# Reshaping a nanobody against a DUF7344 protein

Target, a DUF7344 domain-containing protein from Natrialbaceae (possibly just one domain): MIHTDSDSGPLSLDELFGLLAQRRRRYVLYELRDRDHVDVRELAVAIVARETNDPPDNVPEERIERVSIRLHHNDLPMLHDAKLLEYDERQGDVSASTYFELVEKYLEVAEEDEDGTSLS

Starting nanobody: QVQLVQSGGGLVQAGGSLRLSCAASVRISSVSLLGWYRQAPGKQRELVADILGGESPKYADSGKGRFTISRDNAKNTVYLQMNRLKPEDTAVYYCHALRVSGGFFSAWGQGTQVTVSS

Modelled complex:
């Protein structure tokens, strides 16, 4: 879609921080930084691996399915509606949006605090 | 292509009951989640009840104690039994099936109007 209803207005800082307040949504955005495309299951595996500090090959399928369902019903639609990613909900396909660069600096700071060096 | 075909809605007086049905074109025993959602005019679609894999059903507070989700794997059909209906239950009801592993799909039924008159 070339134009959307939100083309005329930027995401407010309150809206952005509301989206970033949930760790699962930050982890989604980290995965999209380095990839053209991921699917819901791949995101769920990466998220569970970070949450449990386990290798991706070692994450339980039950956890992957629960996180996948939450992503599909909640986090991915929210991030899509905010234009931070593109989500094809019928196929489960996710890609970065053109607006992703707007949040990248906040993700850099947040990631440093999450990956083994919690400052809070 | 996954299809979910709904039936069973209609007009009912407050205090009455309805059973919604949703027949699937895929084996419902293979899906990760089966659920019912509803959308009233001017409101967002909201969860009513779902069944996650091998877990017990979960219900939204709005219908807890009055609504029962169930499945019949042999008929490939999921149901929503709605008892003691209230005018605020008036909405279009949608069934939903989601599979994550073994070939992703997300499918919605066509919607069934439920109208509860006072």
């Amino acid at each position: 879609m070339i134009h959307t209803d939100s083309d005329s207005g930027p995401l407010s800082l309150d809206e952005l921080f509301g989206l970033l307040a949930q760790r699962r949504r930050r982890y989604v955005l980290y995965e999209l930084r380095d990839r053209d495309h991921v699917d819901v299951r791949e995101l769920a595996v990466a998220i569970v691996a970070r949450e449990t500090n386990d290798p991706p090959d070692n994450v339980p399928e039950e956890r992957i399915e629960r996180v996948s369902i939450r992503l599909h019903h909640n986090d991915l639609p929210m991030l899509h509606d905010a234009k931070l990613l593109e989500y094809d909900e019928r196929q489960g396909d996710v890609s970065a949006s053109t607006y992703f660069e707007l949040v990248e600096k906040y993700l850099e700071v947040a990631e440093e605090d999450e990956d083994g060096t919690s400052l809070s | 292509q996954v299809q979910l075909v709904q039936s069973g809605g209609g007009l009912v007086q407050a205090g009455g009951s309805l059973r919604l049905s949703c027949a699937a074109s895929v084996r419902i025993s293979s899906v990760s989640l089966l659920g019912w959602y509803r959308q009233a005019p001017g409101k967002q679609r909201e969860l009513v009840a779902d069944i996650l894999g091998g877990e017990s059903p979960k219900y939204a507070d709005s219908g807890k104690g009055r609504f029962t989700i169930s499945r019949d794997n042999a008929k490939n059909t999921v149901y929503l039994q709605m008892n003691r209906l209230k005018p605020e239950d008036t909405a279009v009801y949608y069934c939903h099936a989601l599979r994550v592993s073994g070939g992703f799909f997300s499918a919605w039924g066509q919607g069934t109007q439920v109208t509860v008159s006072s």

The site combines helical target residues, including Val40, Arg41, Glu61, Glu65, Ser68, Ile69, His72 and His73, with a loop from Glu89 to Gln91 that leads into a strand at Gly92. All structures and binding outcomes here are computed, not measured.

Numbering is sequential along each chain, not by an antibody scheme. Every change is made in the binder, and each variant is compared with the template, the best design so far.

## Variant 1

Binder Asp50 has no steady contact, Leu98 packs against target Ile69 and His72, and Phe104 against target Val40 and Arg90 to Gly92. Do phenylalanine in place of Asp50, tryptophan in place of Leu98 and tyrosine in place of Phe104 weaken or strengthen the grip?

Prediction: They strengthen it, and this becomes the template. Trp98 extends the packing to target Val40 and Ser68 and hydrogen-bonds to His72. Tyr104 bonds to the target backbone at Glu89, while Phe50 makes no steady contact. Nearby contacts shift too, with binder Ser106 gaining a bond to target Glu89. Rings that both pack and donate hydrogen bonds may suit this partly polar surface, though no change is tested alone.

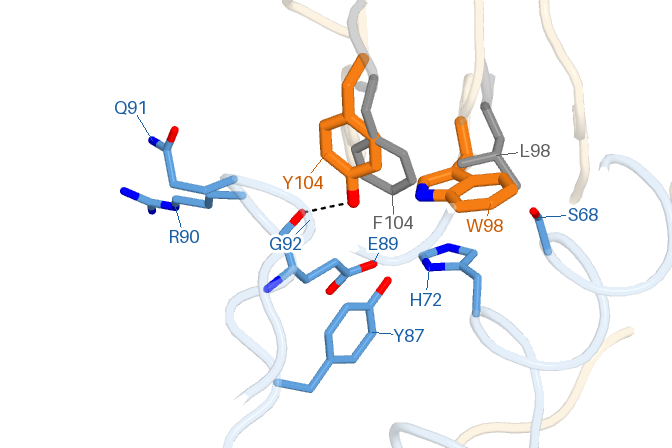
Tyrosine in place of Phe104 and tryptophan in place of Leu98 near target Ser68, His72 and Glu89, with old side chains gray, new ones orange and target residues blue. Throughout, dashed lines are the polar contacts of just the one model drawn; only those that persist from model to model count as bonds in the text.

## Variant 2

Binder Leu52 touches target Ile69, Val100 touches target Arg41 and Ser68, and Tyr104 holds the target loop. Do threonine in place of Leu52, leucine in place of Val100 and proline in place of Tyr104 favour or disfavour binding?

Prediction: They strongly disfavour it. No reliable bound arrangement emerges. Proline lacks tyrosine's reach and hydroxyl, which is one possible cause.

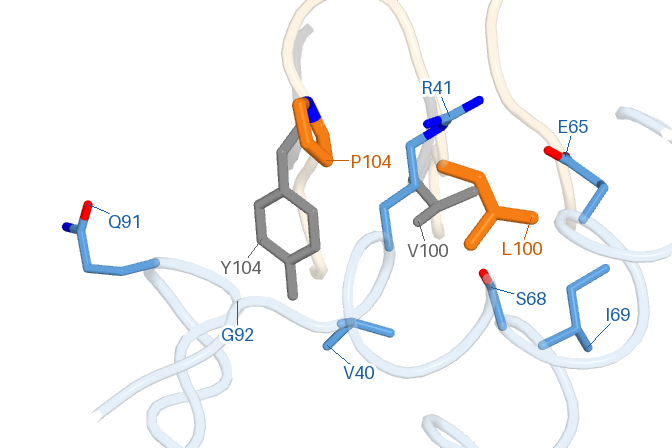
Leucine in place of Val100 and proline in place of Tyr104, overlaid on the template's pose near target Arg41, Ser68 and Gln91.

## Variant 3

Binder Ser32 bonds to target Glu65 and touches Ile69; Tyr104 bonds to the target's Glu89 backbone. With proline in place of Ser32 and phenylalanine in place of Tyr104, does the binder hold on more tightly?

Prediction: Seemingly not; its grip loosens. Pro32 rests against target Glu65 and Phe104 against the target loop, but neither hydrogen-bonds. Packing apparently cannot make up for the missing hydroxyls.

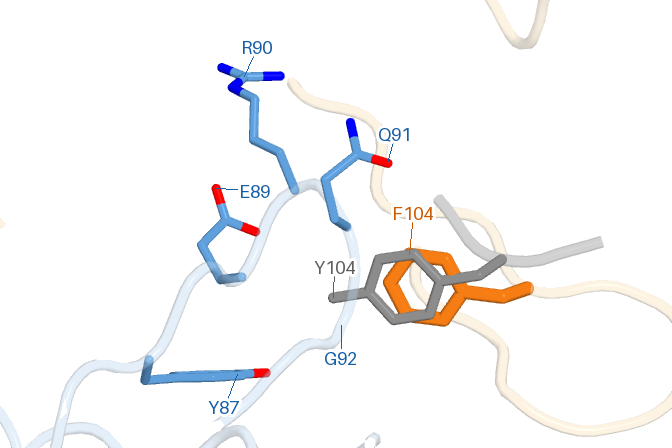
Phenylalanine in place of Tyr104 beside target Glu89 to Gly92.

## Variant 4

Binder Ser101 bonds to target Arg41 and Glu61, and Ser106 to target Glu89. How do valine in place of Ser101 and glycine in place of Ser106 alter recognition?

Prediction: Recognition worsens sharply. Val101 packs against target Glu61 and Glu65, while Gly106 only grazes Glu89 and Arg90. Both positions lose their hydrogen bonds, and either could contribute.

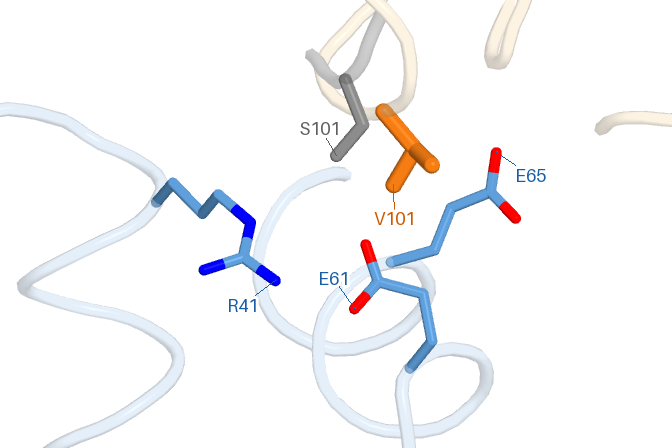
Valine in place of Ser101 near target Arg41, Glu61 and Glu65.

## Variant 5

Binder Gly54 and Gly103 have no steady target contact. Do aspartate in place of Gly54 and aspartate in place of Gly103 affect binding?

Prediction: They seem to: binding improves, and both join the template. Neither aspartate settles against the target, and binder Ser101 loses its bond to target Arg41, so the contacts do not explain the gain.

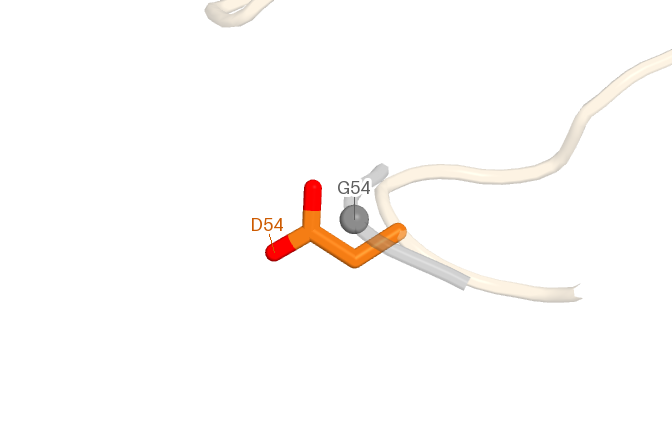
Aspartate in place of Gly54, with no target residue close enough to draw.

## Variant 6

Binder Ser32 bonds to target Glu65, and His96 to target His72. Do tyrosine in place of Ser32 and leucine in place of His96 weaken or strengthen the grip?

Prediction: They weaken it greatly, leaving no dependable pose. Tyrosine may be too bulky for serine's spot against the helix, and leucine cannot hydrogen-bond as histidine does.

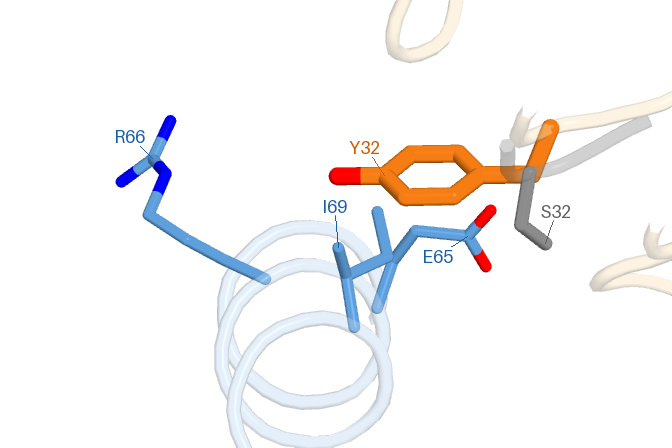
Tyrosine in place of Ser32, overlaid on the template's pose near target Glu65, Arg66 and Ile69.

## Variant 7

Binder Ser32 and Leu52 both touch target Ile69; Ser32 also bonds to target Glu65, and His96 to target His72. Do lysine in place of Ser32, isoleucine in place of Leu52 and serine in place of His96 favour or disfavour binding?

Prediction: They disfavour it heavily, and the binder's placement is uncertain. Lysine's charge complements target Glu65, but its length may not fit, and serine may fall short of target His72.

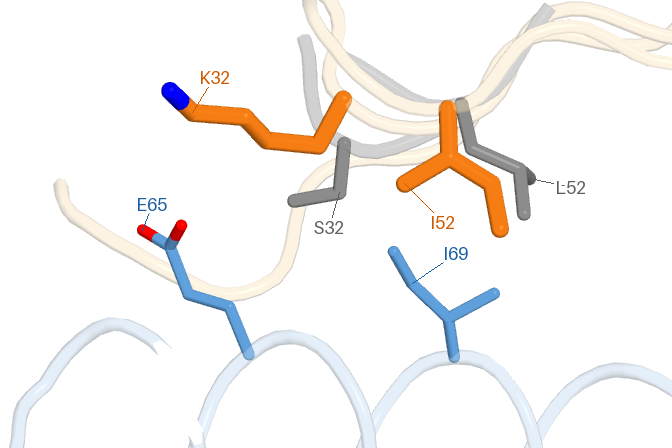
Lysine in place of Ser32 and isoleucine in place of Leu52 near target Glu65 and Ile69.

## Variant 8

Binder Tyr104 and Ser106 both bond to target Glu89. With phenylalanine in place of Tyr104 and aspartate in place of Ser106, is the hold tighter?

Prediction: Seemingly not; it is far looser, with no trustworthy pose. Tyrosine's hydroxyl is gone, and aspartate probably repels the target glutamate.

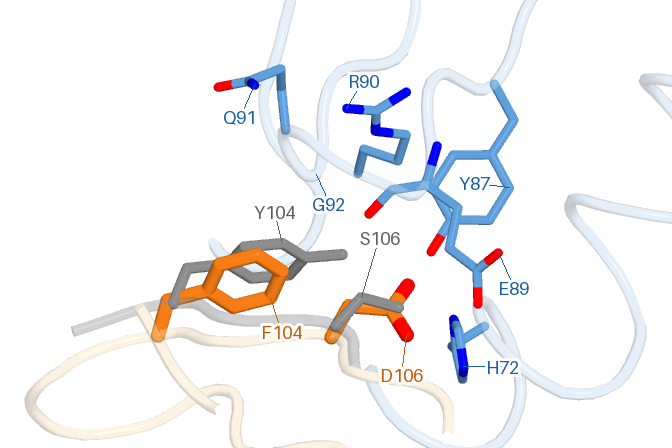
Phenylalanine in place of Tyr104 and aspartate in place of Ser106, overlaid on the template's pose near target His72 and Glu89.

## Variant 9

Binder Leu52 touches target Ile69, Trp98 spans target Val40, Ser68, Ile69 and His72, and Val100 meets target Arg41 and Ser68. How do glutamate in place of Leu52, isoleucine in place of Trp98 and leucine in place of Val100 alter recognition?

Prediction: It becomes much worse. Glu52 still touches target Ile69, but Ile98 reaches only His72, and Leu100 shifts toward the surface tryptophan covered. Binder His96, Ser101 and Ser106 all lose hydrogen bonds, suggesting that the repacking unsettles its neighbours.

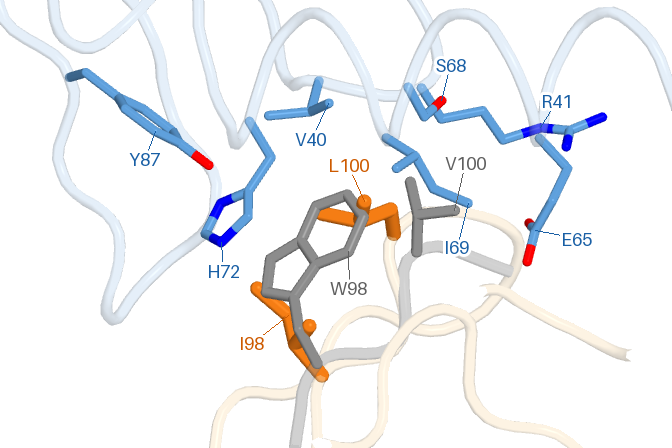
Leucine in place of Val100 and isoleucine in place of Trp98 near target Ser68, Ile69 and His72.

## Variant 10

Binder His96 bonds to target His72, while Tyr104 bonds to and packs against the target loop. Do serine in place of His96 and asparagine in place of Tyr104 affect binding?

Prediction: They seem to: binding weakens drastically, and no convincing complex forms. Both replacements are polar but shorter, so reach may matter as well as polarity.

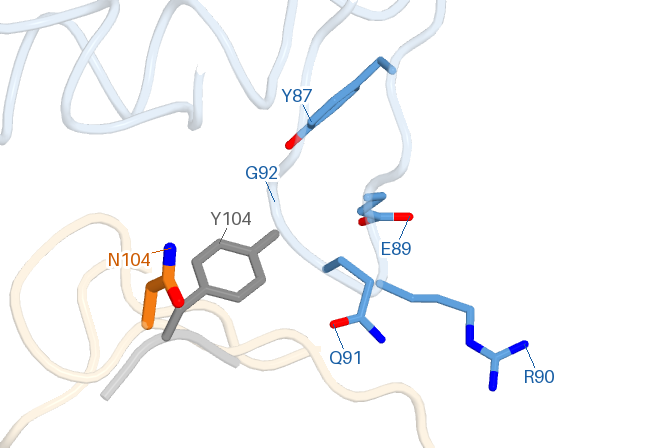
Asparagine in place of Tyr104, overlaid on the template's pose near target Glu89 to Gly92.

## Variant 11

Binder Ser32 bonds to target Glu65 and shares target Ile69 with Leu52. Do tyrosine in place of Ser32 and isoleucine in place of Leu52 weaken or strengthen the grip?

Prediction: They weaken it severely, with no reliable docking. Binder His96 is intact this time, which adds to the suspicion of crowding at position 32, though isoleucine may share the blame.

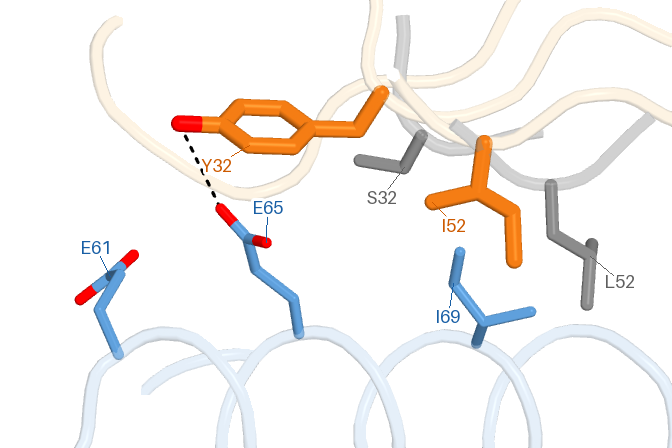
Tyrosine in place of Ser32 and isoleucine in place of Leu52 near target Glu61, Glu65 and Ile69.

## Variant 12

Binder Trp98 covers the patch around target Ile69 and His72, and Ser106 bonds to target Glu89. Do valine in place of Trp98 and asparagine in place of Ser106 favour or disfavour binding?

Prediction: They strongly disfavour it, and the pose is unresolved. Valine probably leaves much of the patch bare, while asparagine may not match serine's bonding geometry.

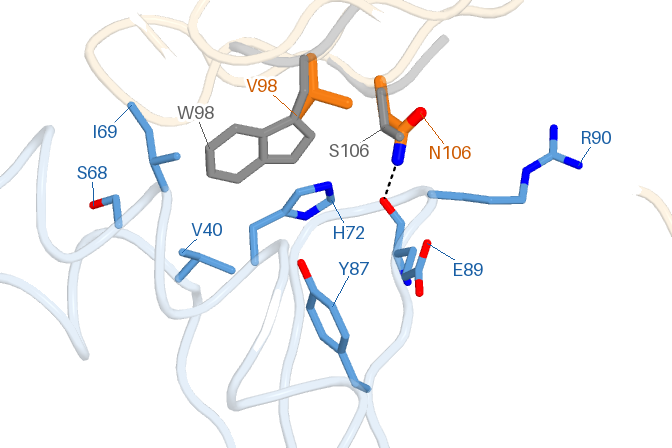
Valine in place of Trp98 and asparagine in place of Ser106 near target Ile69, His72 and Glu89.

## Variant 13

Binder Leu52 touches target Ile69, and Ser101 bonds to target Glu61. With proline in place of Leu52 and leucine in place of Ser101, does the binder hold on more tightly?

Prediction: Seemingly yes, and this becomes the template. Pro52 keeps the contact with target Ile69. Leu101 trades the hydrogen bond for packing against target Glu65, which binder Val100 now touches too, and binder Leu33 and Phe50 meet target His73. The broader packing may explain the gain. Serine is evidently dispensable at 101, which turns suspicion in variant 4 toward Gly106 or valine's shape.

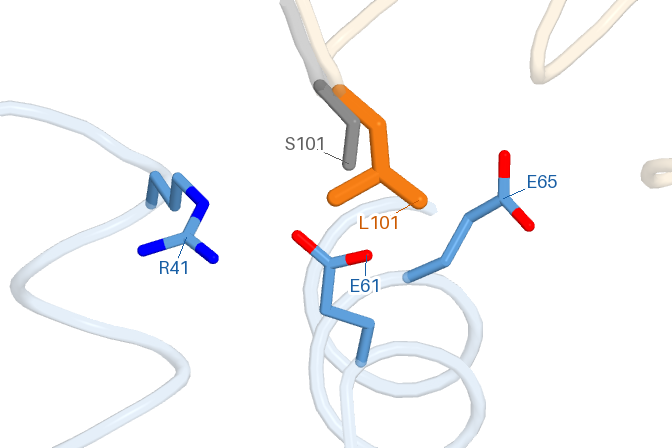
Leucine in place of Ser101 near target Arg41, Glu61 and Glu65.

## Variant 14

Binder Trp98 packs broadly and bonds to target His72; Tyr104 now bonds to the target backbone at Glu89 and Gly92. How do leucine in place of Trp98 and phenylalanine in place of Tyr104 alter recognition?

Prediction: It worsens greatly, and no credible pose remains. Restoring these starting residues removes side-chain hydrogen-bond donors on which the template seems to rely.

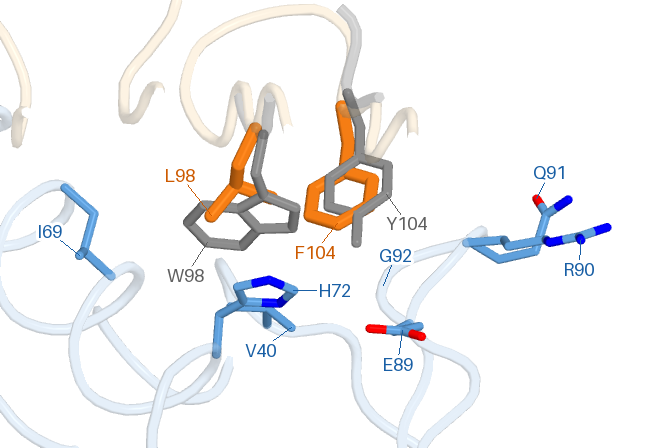
Phenylalanine in place of Tyr104 and leucine in place of Trp98 near target His72, Glu89 and Gly92.

## Variant 15

Binder Tyr104 bonds to the target backbone and packs against Gln91 and Gly92; Ser106 bonds to target Glu89. Do lysine in place of Tyr104 and threonine in place of Ser106 affect binding?

Prediction: They seem to: binding weakens. Lys104 and Thr106 bond to the target backbone at Gln91 and Glu89 respectively. However, the ring's packing disappears, as does the bond from binder Trp98 to target His72, and these losses probably outweigh the new bonds.

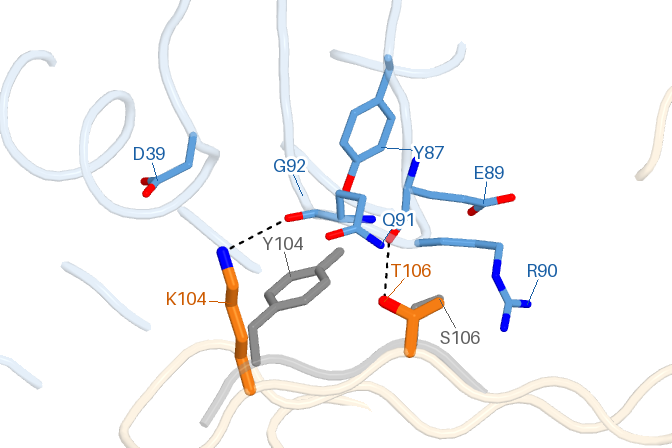
Lysine in place of Tyr104 and threonine in place of Ser106 near target Glu89 to Gly92.

## Variant 16

Binder His96 bonds to target His72, and Tyr104 to the target backbone. Do leucine in place of His96 and phenylalanine in place of Tyr104 weaken or strengthen the grip?

Prediction: They weaken it. Leu96 scarcely reaches target His72, and Phe104 packs against target Gln91 and Gly92 without bonding. The lost polar contacts are the likely cost.

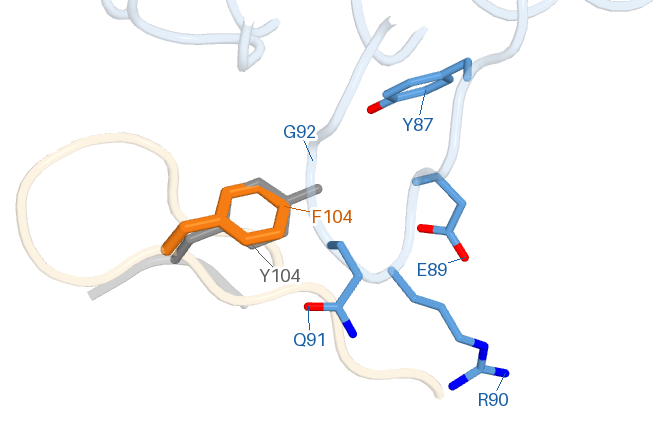
Phenylalanine in place of Tyr104 beside target Glu89, Gln91 and Gly92.

## Variant 17

Binder Trp98 spans target Val40, Ser68, Ile69 and His72, while Ser106 bonds to target Glu89. Do phenylalanine in place of Trp98 and isoleucine in place of Ser106 favour or disfavour binding?

Prediction: They disfavour it. Phe98 retains only packing against target Ser68 and His72, and Ile106 just brushes His72 and Glu89. The smaller ring covers less, and neither side chain can hydrogen-bond, which probably explains the decline.

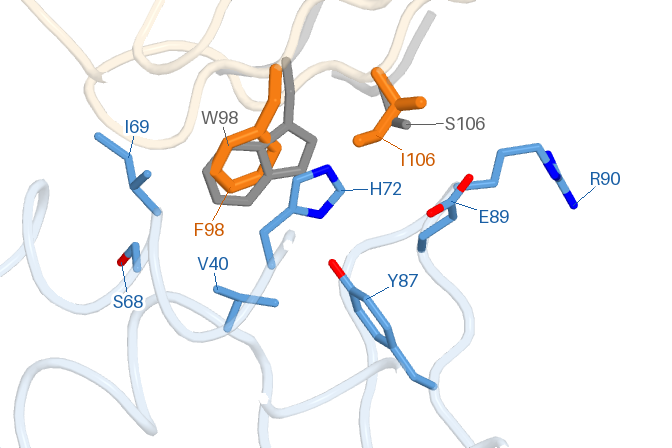
Phenylalanine in place of Trp98 and isoleucine in place of Ser106 near target Ser68, His72 and Glu89.

## Variant 18

Binder Pro52 touches target Ile69, as does Trp98, which also bonds to target His72. With phenylalanine in place of Pro52 and leucine in place of Trp98, is the hold tighter?

Prediction: Seemingly not; it loosens greatly, and the binder finds no well-defined position. Losing tryptophan's broad face is a plausible cause, and phenylalanine may also crowd the helix.

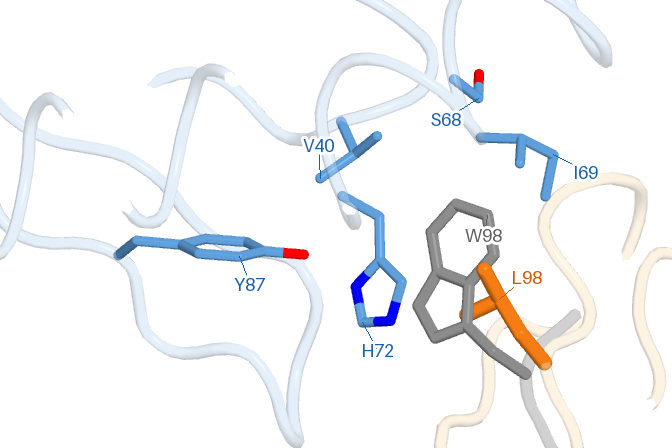
Leucine in place of Trp98 near target Val40, Ser68, Ile69 and His72.

## What this target wants

The best design is variant 13, which also carries the changes from variants 1 and 5. It is predicted to bind far better than the start, with a confidently modelled interface.

Final sequence: QVQLVQSGGGLVQAGGSLRLSCAASVRISSVSLLGWYRQAPGKQRELVAFIPGDESPKYADSGKGRFTISRDNAKNTVYLQMNRLKPEDTAVYYCHAWRVLGDYFSAWGQGTQVTVSS

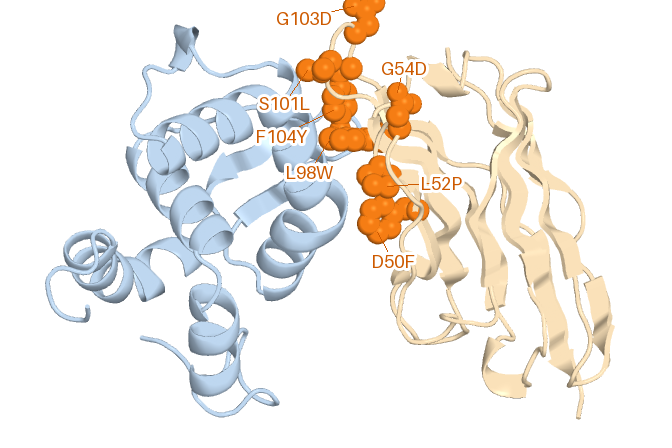
The final complex, with the target pale blue, the binder pale orange and side chains that differ from the start as orange spheres.

The predictions favour large aromatic hydrogen-bond donors at two binder positions. Tryptophan at 98 covers target Val40, Ser68, Ile69 and His72, and tyrosine at 104 packs against target Gln91 and Gly92 while bonding to the backbone. Around them, the preferred polar residues are serine at 32 for target Glu65, histidine at 96 for target His72 and serine at 106 for target Glu89, which binder Trp108 also engages.

Nonpolar binder residues complete the modelled interface: Pro52 against target Ile69, Val100 and Leu101 against target Glu65, and Leu33, Leu47 and Phe50 against target His73. Binder Asp54 and Asp103 accompany a predicted gain that the contacts leave unexplained.

The predictions discourage shrinking position 98, removing the ring or hydroxyl at 104, replacing His96, adding bulk at 32, or putting acid or a nonpolar residue at 106. Since every variant combines changes, these preferences are inferred from recurring patterns, and no single substitution is proven responsible.